The target is a DUF952 domain-containing protein: MALIFHLTYKDAWEAAKPTGEYAAPSLVEEGFIHCSKDIPQLLKVSARLYPGDANLLVLDVDLDKLNSPIKEEPSRSGEIYPHIYGMLNADAVVRERVLKVDADGQHFLEV

The starting design is a minibinder of 83 residues: QKARLRRYFSRKDVRLMDKNLKRQIRQNAGKDPEAVKAASIRILLAVFPVPPSDQAAVVEALGDLWDALLAEYRASGGSADFQ

The site centres on a helical stretch of the target, Leu27, Val28, Glu29 and Glu30, with Glu21, Gly31 and Met87 in nearby loops. The binder meets it mainly with helices 2 and 3. All structures and binding outcomes here are computed, not measured. Each variant carries substitutions in the binder and is compared with the parent sequence, the best design up to that point.

Does the p.Leu16Ile + p.Ile43Met + p.Leu44Phe variant lose affinity for the target? Yes, the predicted loss is large. Ile16 and Met43 add contact with target Val28, and Phe44 keeps it. However, binder Arg23 loses its hydrogen bond to that valine's backbone and its contact with target Glu30. The reshaped hydrophobic surface may seat the helices differently, though no single substitution can be blamed.

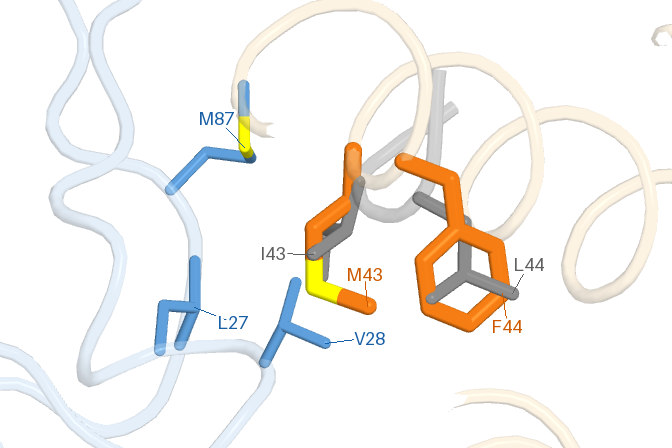
Binder p.Ile43Met + p.Leu44Phe near target Leu27, Val28 and Met87, with old side chains gray, new ones orange and target residues blue. The close-ups each come from a single predicted structure, whose polar contacts are dashed; the description keeps to bonds found in a majority of the models.

In which direction does p.Val47Phe push binding? Downward, in the prediction. In helix 3, valine rests on target Val28, while phenylalanine also reaches target Ala24 and Pro25. Binder Phe48 then loses Val28, and binder Asn20 loses its hydrogen bond to target Leu27. The ring seems to gain contacts at its neighbours' expense.

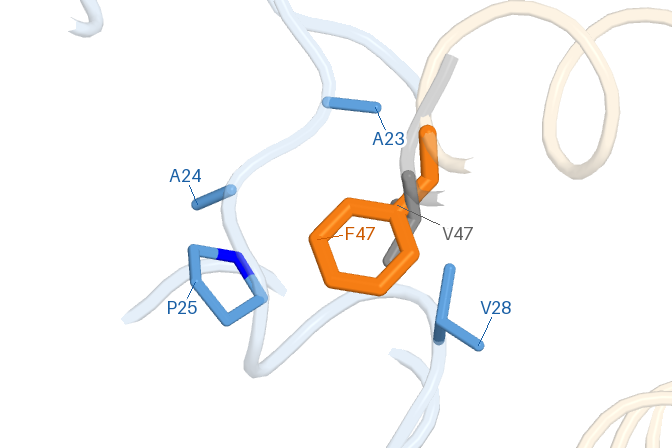
Binder p.Val47Phe beside target Ala23, Ala24, Pro25 and Val28.

Does p.Ile43Leu + p.Leu44Lys compromise recognition of the target? Yes, predicted recognition is severely compromised, and the variant cannot be placed reliably. In the parent, Ile43 covers target Leu27 and Met87, and Leu44 covers target Val28. A charged lysine is probably ill suited to this nonpolar patch, although the changed branching at 43 may also matter.

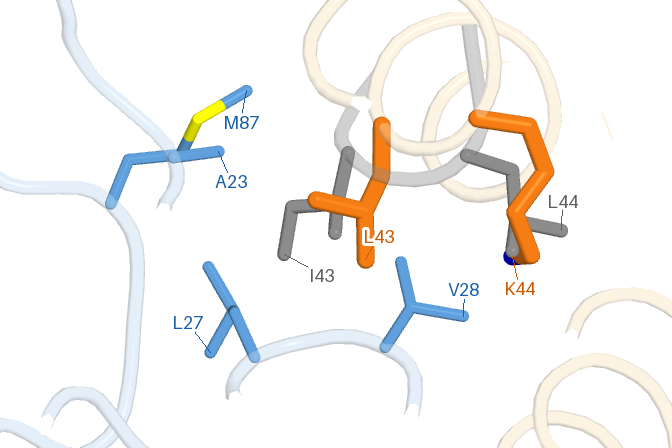
Binder p.Ile43Leu + p.Leu44Lys near target Leu27, Val28 and Met87.

Claim: the p.Asn20Ser variant is a better binder than the parent sequence. Agree or disagree? Agree, it is predicted to bind better and becomes the parent. In helix 2, asparagine hydrogen-bonds to the backbone of target Leu27 and Val28, whereas serine simply sits against Val28. The contacts do not explain the gain, but a smaller side chain may fit more comfortably.

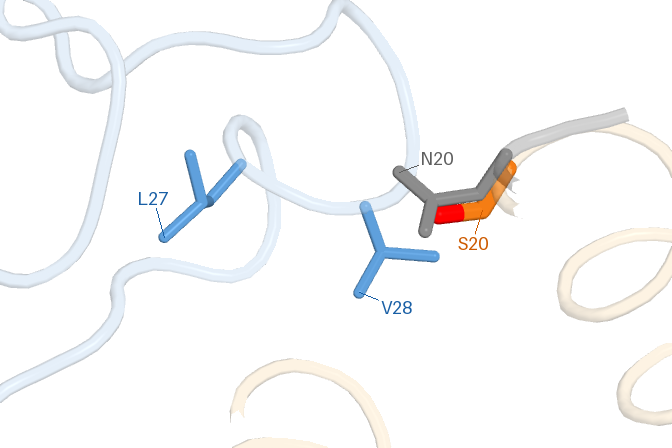
Binder p.Asn20Ser beside target Leu27 and Val28.

Does the p.Arg23Glu + p.Phe48Trp variant lose affinity for the target? Yes, modelled affinity falls steeply. Arg23 in helix 2 donates hydrogen bonds to the backbone of target Val28 and Glu29, but glutamate only grazes target Glu30 and Gly31. Repulsion from the target's glutamates is plausible. Trp48, in a loop, keeps the Val28 contact, though its bulk could add to the cost.

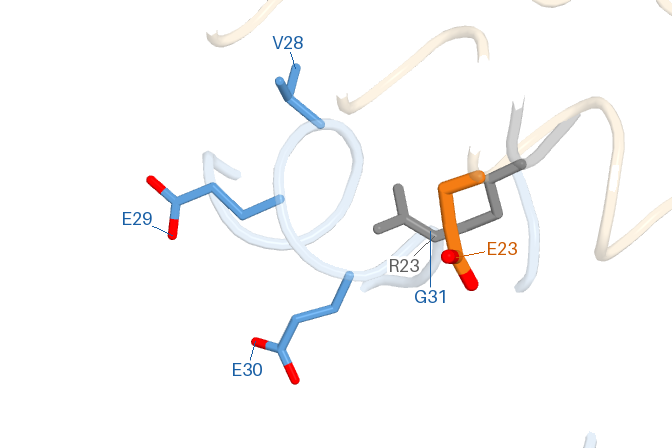
Binder p.Arg23Glu facing target Val28, Glu29, Glu30 and Gly31.

In which direction does p.Trp66Phe + p.Leu69Ala push binding? Upward, by the model, and both substitutions are carried forward. These helix 4 positions make no lasting contact with the target before or after. Any benefit is presumably indirect, perhaps through how the binder's own helices pack.

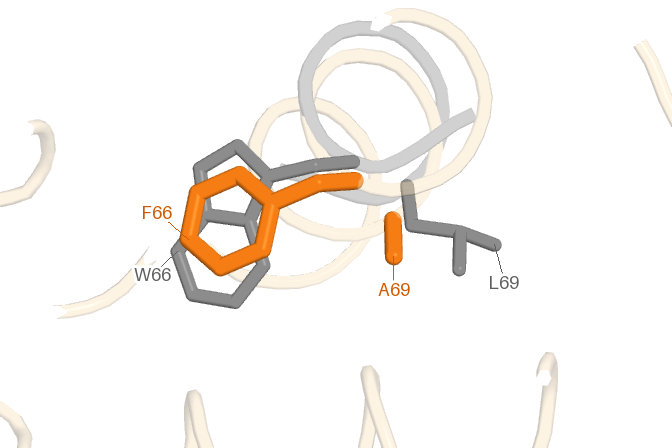
Binder p.Trp66Phe + p.Leu69Ala, with no target residue close enough to draw.

Does p.Leu16Ala + p.Arg42Tyr + p.Phe48Trp compromise recognition of the target? Yes, predicted recognition is far poorer, with no dependable bound arrangement. Tyrosine cannot replace the salt bridge from Arg42 in helix 3 to target Glu21, which is one likely cost. The variant also shortens Leu16 and enlarges Phe48, both beside target Val28, so the causes cannot be separated.

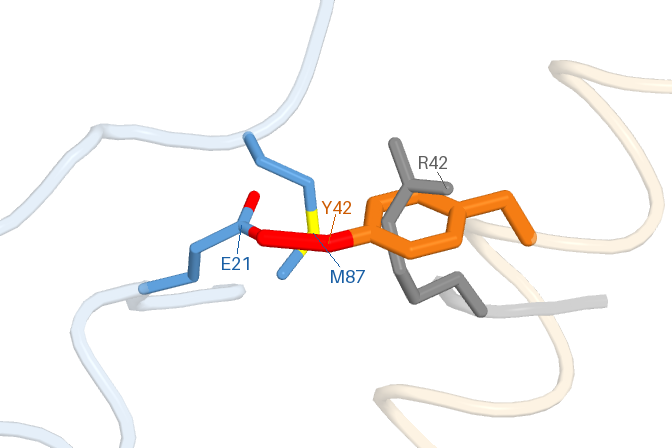
Binder p.Arg42Tyr near target Glu21 and Met87.

Claim: the p.Arg23Lys + p.Leu44Ile + p.Val47Ala variant is a better binder than the parent sequence. Agree or disagree? Disagree; it is expected to bind worse. Lys23 lies against target Glu30 and Gly31 without arginine's backbone hydrogen bonds, while binder Gln27 gains one to Gly31. Ile44 loses steady contact with target Val28, and Ala47 hardly reaches it. Thinner hydrophobic cover over that valine may account for the decline.

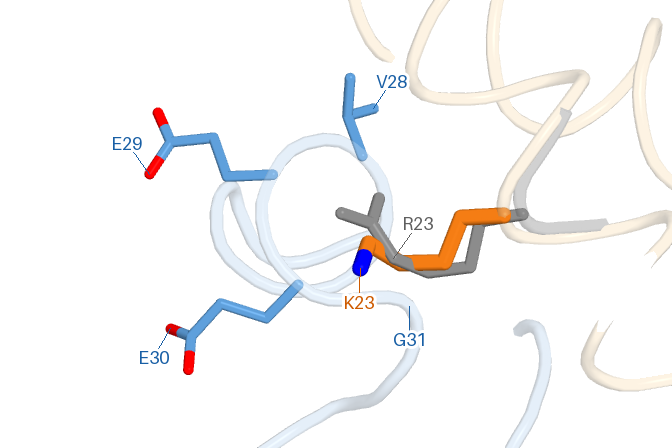
Binder p.Arg23Lys beside target Val28, Glu29, Glu30 and Gly31.

Does the p.Arg23Asn + p.Val47Ile variant lose affinity for the target? Yes, computed affinity drops. The short asparagine only brushes target residues 28 to 31, offering neither arginine's hydrogen bonds nor firm packing. Ile47 adds target Ala23, but binder Phe48 loses target Val28, as it does beside Phe47. Either change could be responsible.

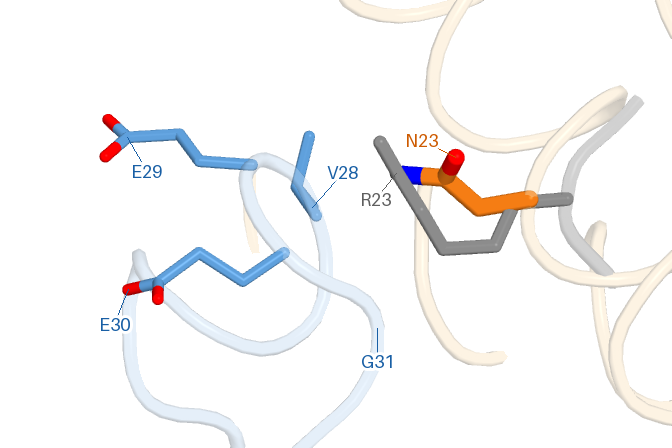
Binder p.Arg23Asn beside target Val28, Glu29, Glu30 and Gly31.

In which direction does p.Arg7Lys + p.Arg23Ile + p.Ala39Gln push binding? Predicted binding moves upward, and this variant becomes the parent. Ile23 gives up arginine's hydrogen bonds but still rests on target Glu30. Binder Ser20 now bonds to the backbone of target Val28, and binder Gln27 to that of target Gly31, so these neighbours may take over the anchoring of helix 2. Lys7 in helix 1 stays clear of the target, and Gln39 in helix 3 just skims target Gly86. Credit belongs to the set.

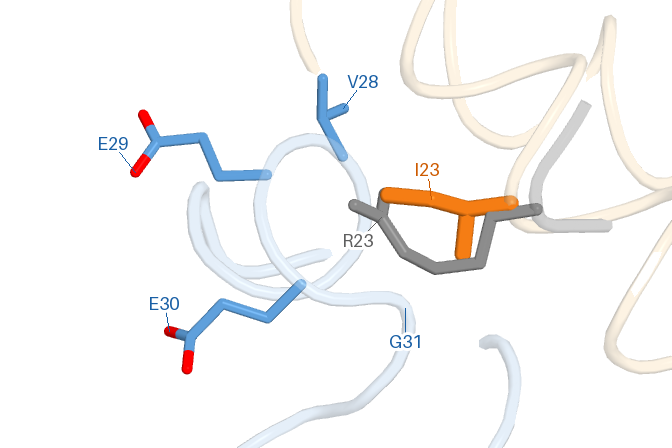
Binder p.Arg23Ile beside target Val28, Glu29, Glu30 and Gly31.

Does p.Leu16Met + p.Ile23Tyr + p.Gln27Leu compromise recognition of the target? Yes, heavily, according to the prediction. Met16 keeps leucine's contacts, and Tyr23 extends from target Glu30 to Glu29. Binder Leu27 still touches target Gly31 and Tyr85, but its side chain cannot form glutamine's hydrogen bond to the Gly31 backbone. That loss may matter, as may the ring's bulk at 23.

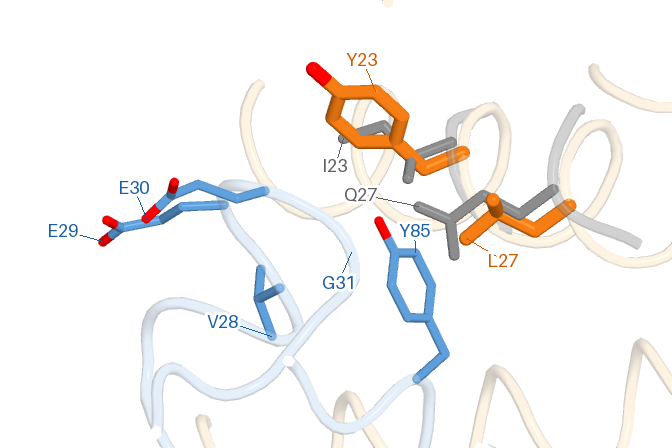
Binder p.Gln27Leu + p.Ile23Tyr near target Glu29, Glu30, Gly31 and Tyr85.

Claim: the p.Ile43Asp variant is a better binder than the parent sequence. Agree or disagree? Disagree; it is predicted to bind far worse, and its position on the target becomes uncertain. Isoleucine lies against target Leu27 and Met87. Aspartate probably fails both by removing that hydrophobic packing and by bringing a charge where it is costly to bury.

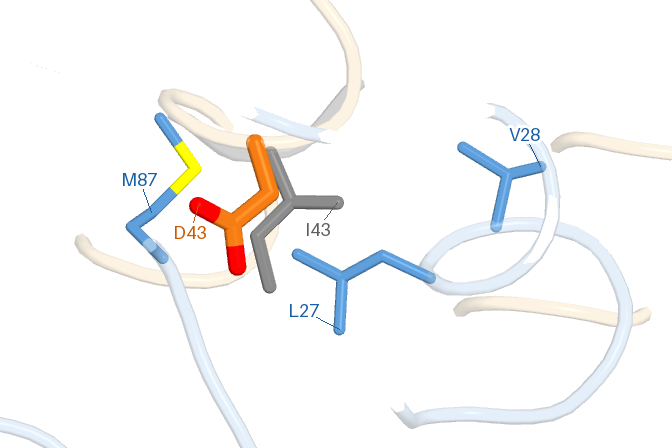
Binder p.Ile43Asp, overlaid on the parent's pose, near target Leu27, Val28 and Met87.

Does the p.Gln1Asp + p.Leu21Arg + p.Ile23Arg variant lose affinity for the target? Yes, it loses affinity in the model. Arg23 regains its hydrogen bonds to target Val28 and Glu29, but those from binder Ser20 and Gln27 disappear. The two arrangements seem to compete. Binder positions 1 and 21 have no stable target contact either way, though they could act indirectly.

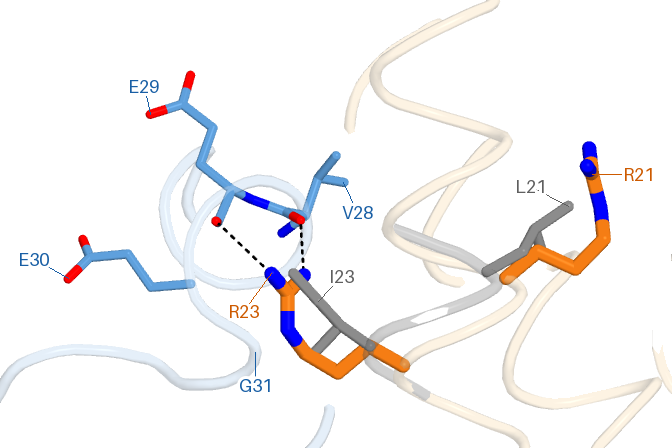
Binder p.Ile23Arg + p.Leu21Arg, shown with target Val28, Glu29, Glu30 and Gly31.

In which direction does p.Lys19Tyr + p.Ile43Leu push binding? The computed shift is downward. Tyr19 in helix 2, like lysine, only grazes target Glu29. Leu43 keeps target Leu27 and Met87 and adds Val28, so the contacts offer no clear explanation. Isoleucine's shape may suit the patch better, but leucine is not tested alone.

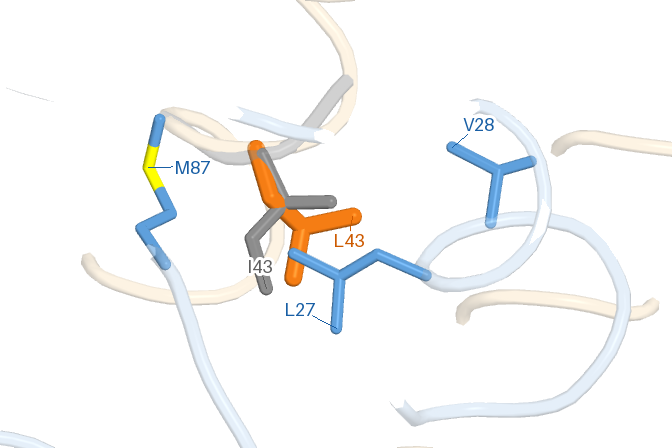
Binder p.Ile43Leu beside target Leu27, Val28 and Met87.

Does p.Leu45Val + p.Ala46Asn + p.Val47Tyr compromise recognition of the target? No, predicted recognition is essentially unaffected, and the parent stays. Asn46 keeps alanine's contact with target Met87 and adds hydrogen bonds to target Thr19 and the Glu21 backbone. Tyr47 adds target Pro25, while position 45 remains out of contact. The new bonds may merely offset the cost of burying polar groups or fitting a ring.

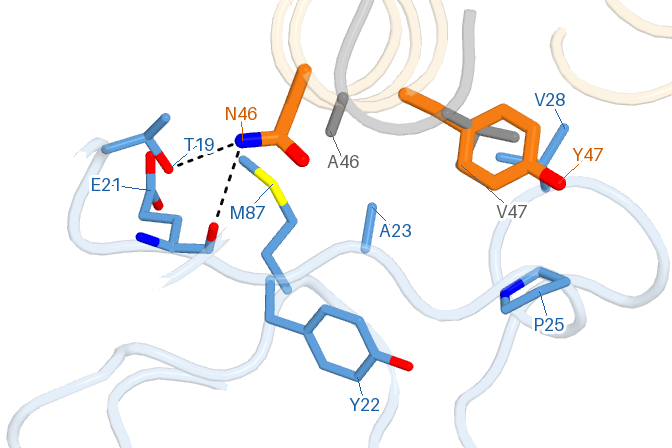
Binder p.Val47Tyr + p.Ala46Asn near target Thr19, Glu21, Pro25, Val28 and Met87.

Claim: the p.Lys19His variant is a better binder than the parent sequence. Agree or disagree? Disagree; predicted binding is about equal, so lysine stays. Histidine turns a glancing contact with target Glu29 into closer packing and a hydrogen bond to its backbone. That bond may be worth little more than the bond to water it replaces.

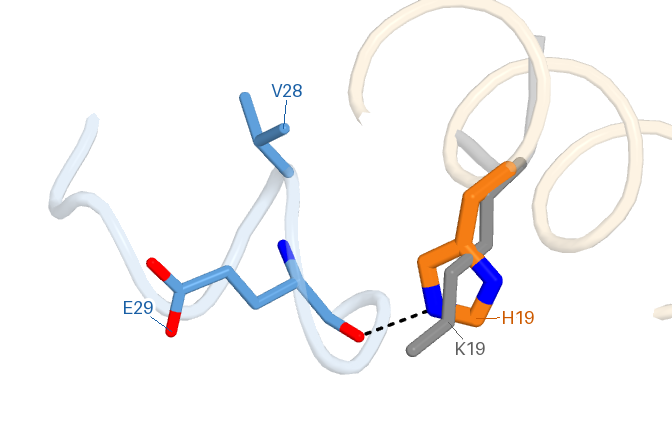
Binder p.Lys19His beside target Val28 and Glu29.

The best design overall carries p.Arg7Lys + p.Asn20Ser + p.Arg23Ile + p.Ala39Gln + p.Trp66Phe + p.Leu69Ala. It is predicted to bind far better than the starting design, with a confidently modelled interface.

Its sequence is: QKARLRKYFSRKDVRLMDKSLKIQIRQNAGKDPEAVKAQSIRILLAVFPVPPSDQAAVVEALGDLFDAALAEYRASGGSADFQ

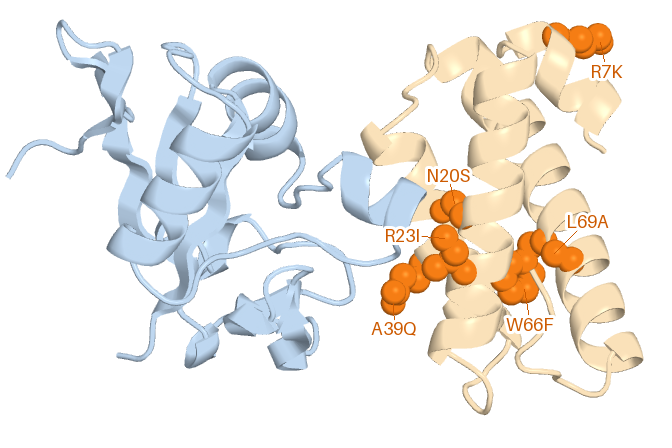
The whole final complex, with the target pale blue, the binder pale orange and side chains that differ from the start as orange spheres.

For this target, the predictions favor a close-fitting hydrophobic surface. Binder Leu16, Leu44, Val47 and Phe48 surround target Val28, and binder Ile43 covers target Leu27 and Met87, helped at Met87 by binder Ala46. Binder Arg42 supplies a positive charge for target Glu21. In helix 2, they favor a small serine at 20 and a glutamine at 27, bonded to the backbone of target Val28 and Gly31, with isoleucine at 23 resting on target Glu30.

The predictions argue against aspartate at binder position 43 and, less directly because other substitutions accompany them, against lysine at 44, glutamate at 23, tryptophan at 48 and the loss of Arg42 or Gln27. Larger side chains at 47 bring no predicted gain, and an extra contact or hydrogen bond deserves attention to what it displaces.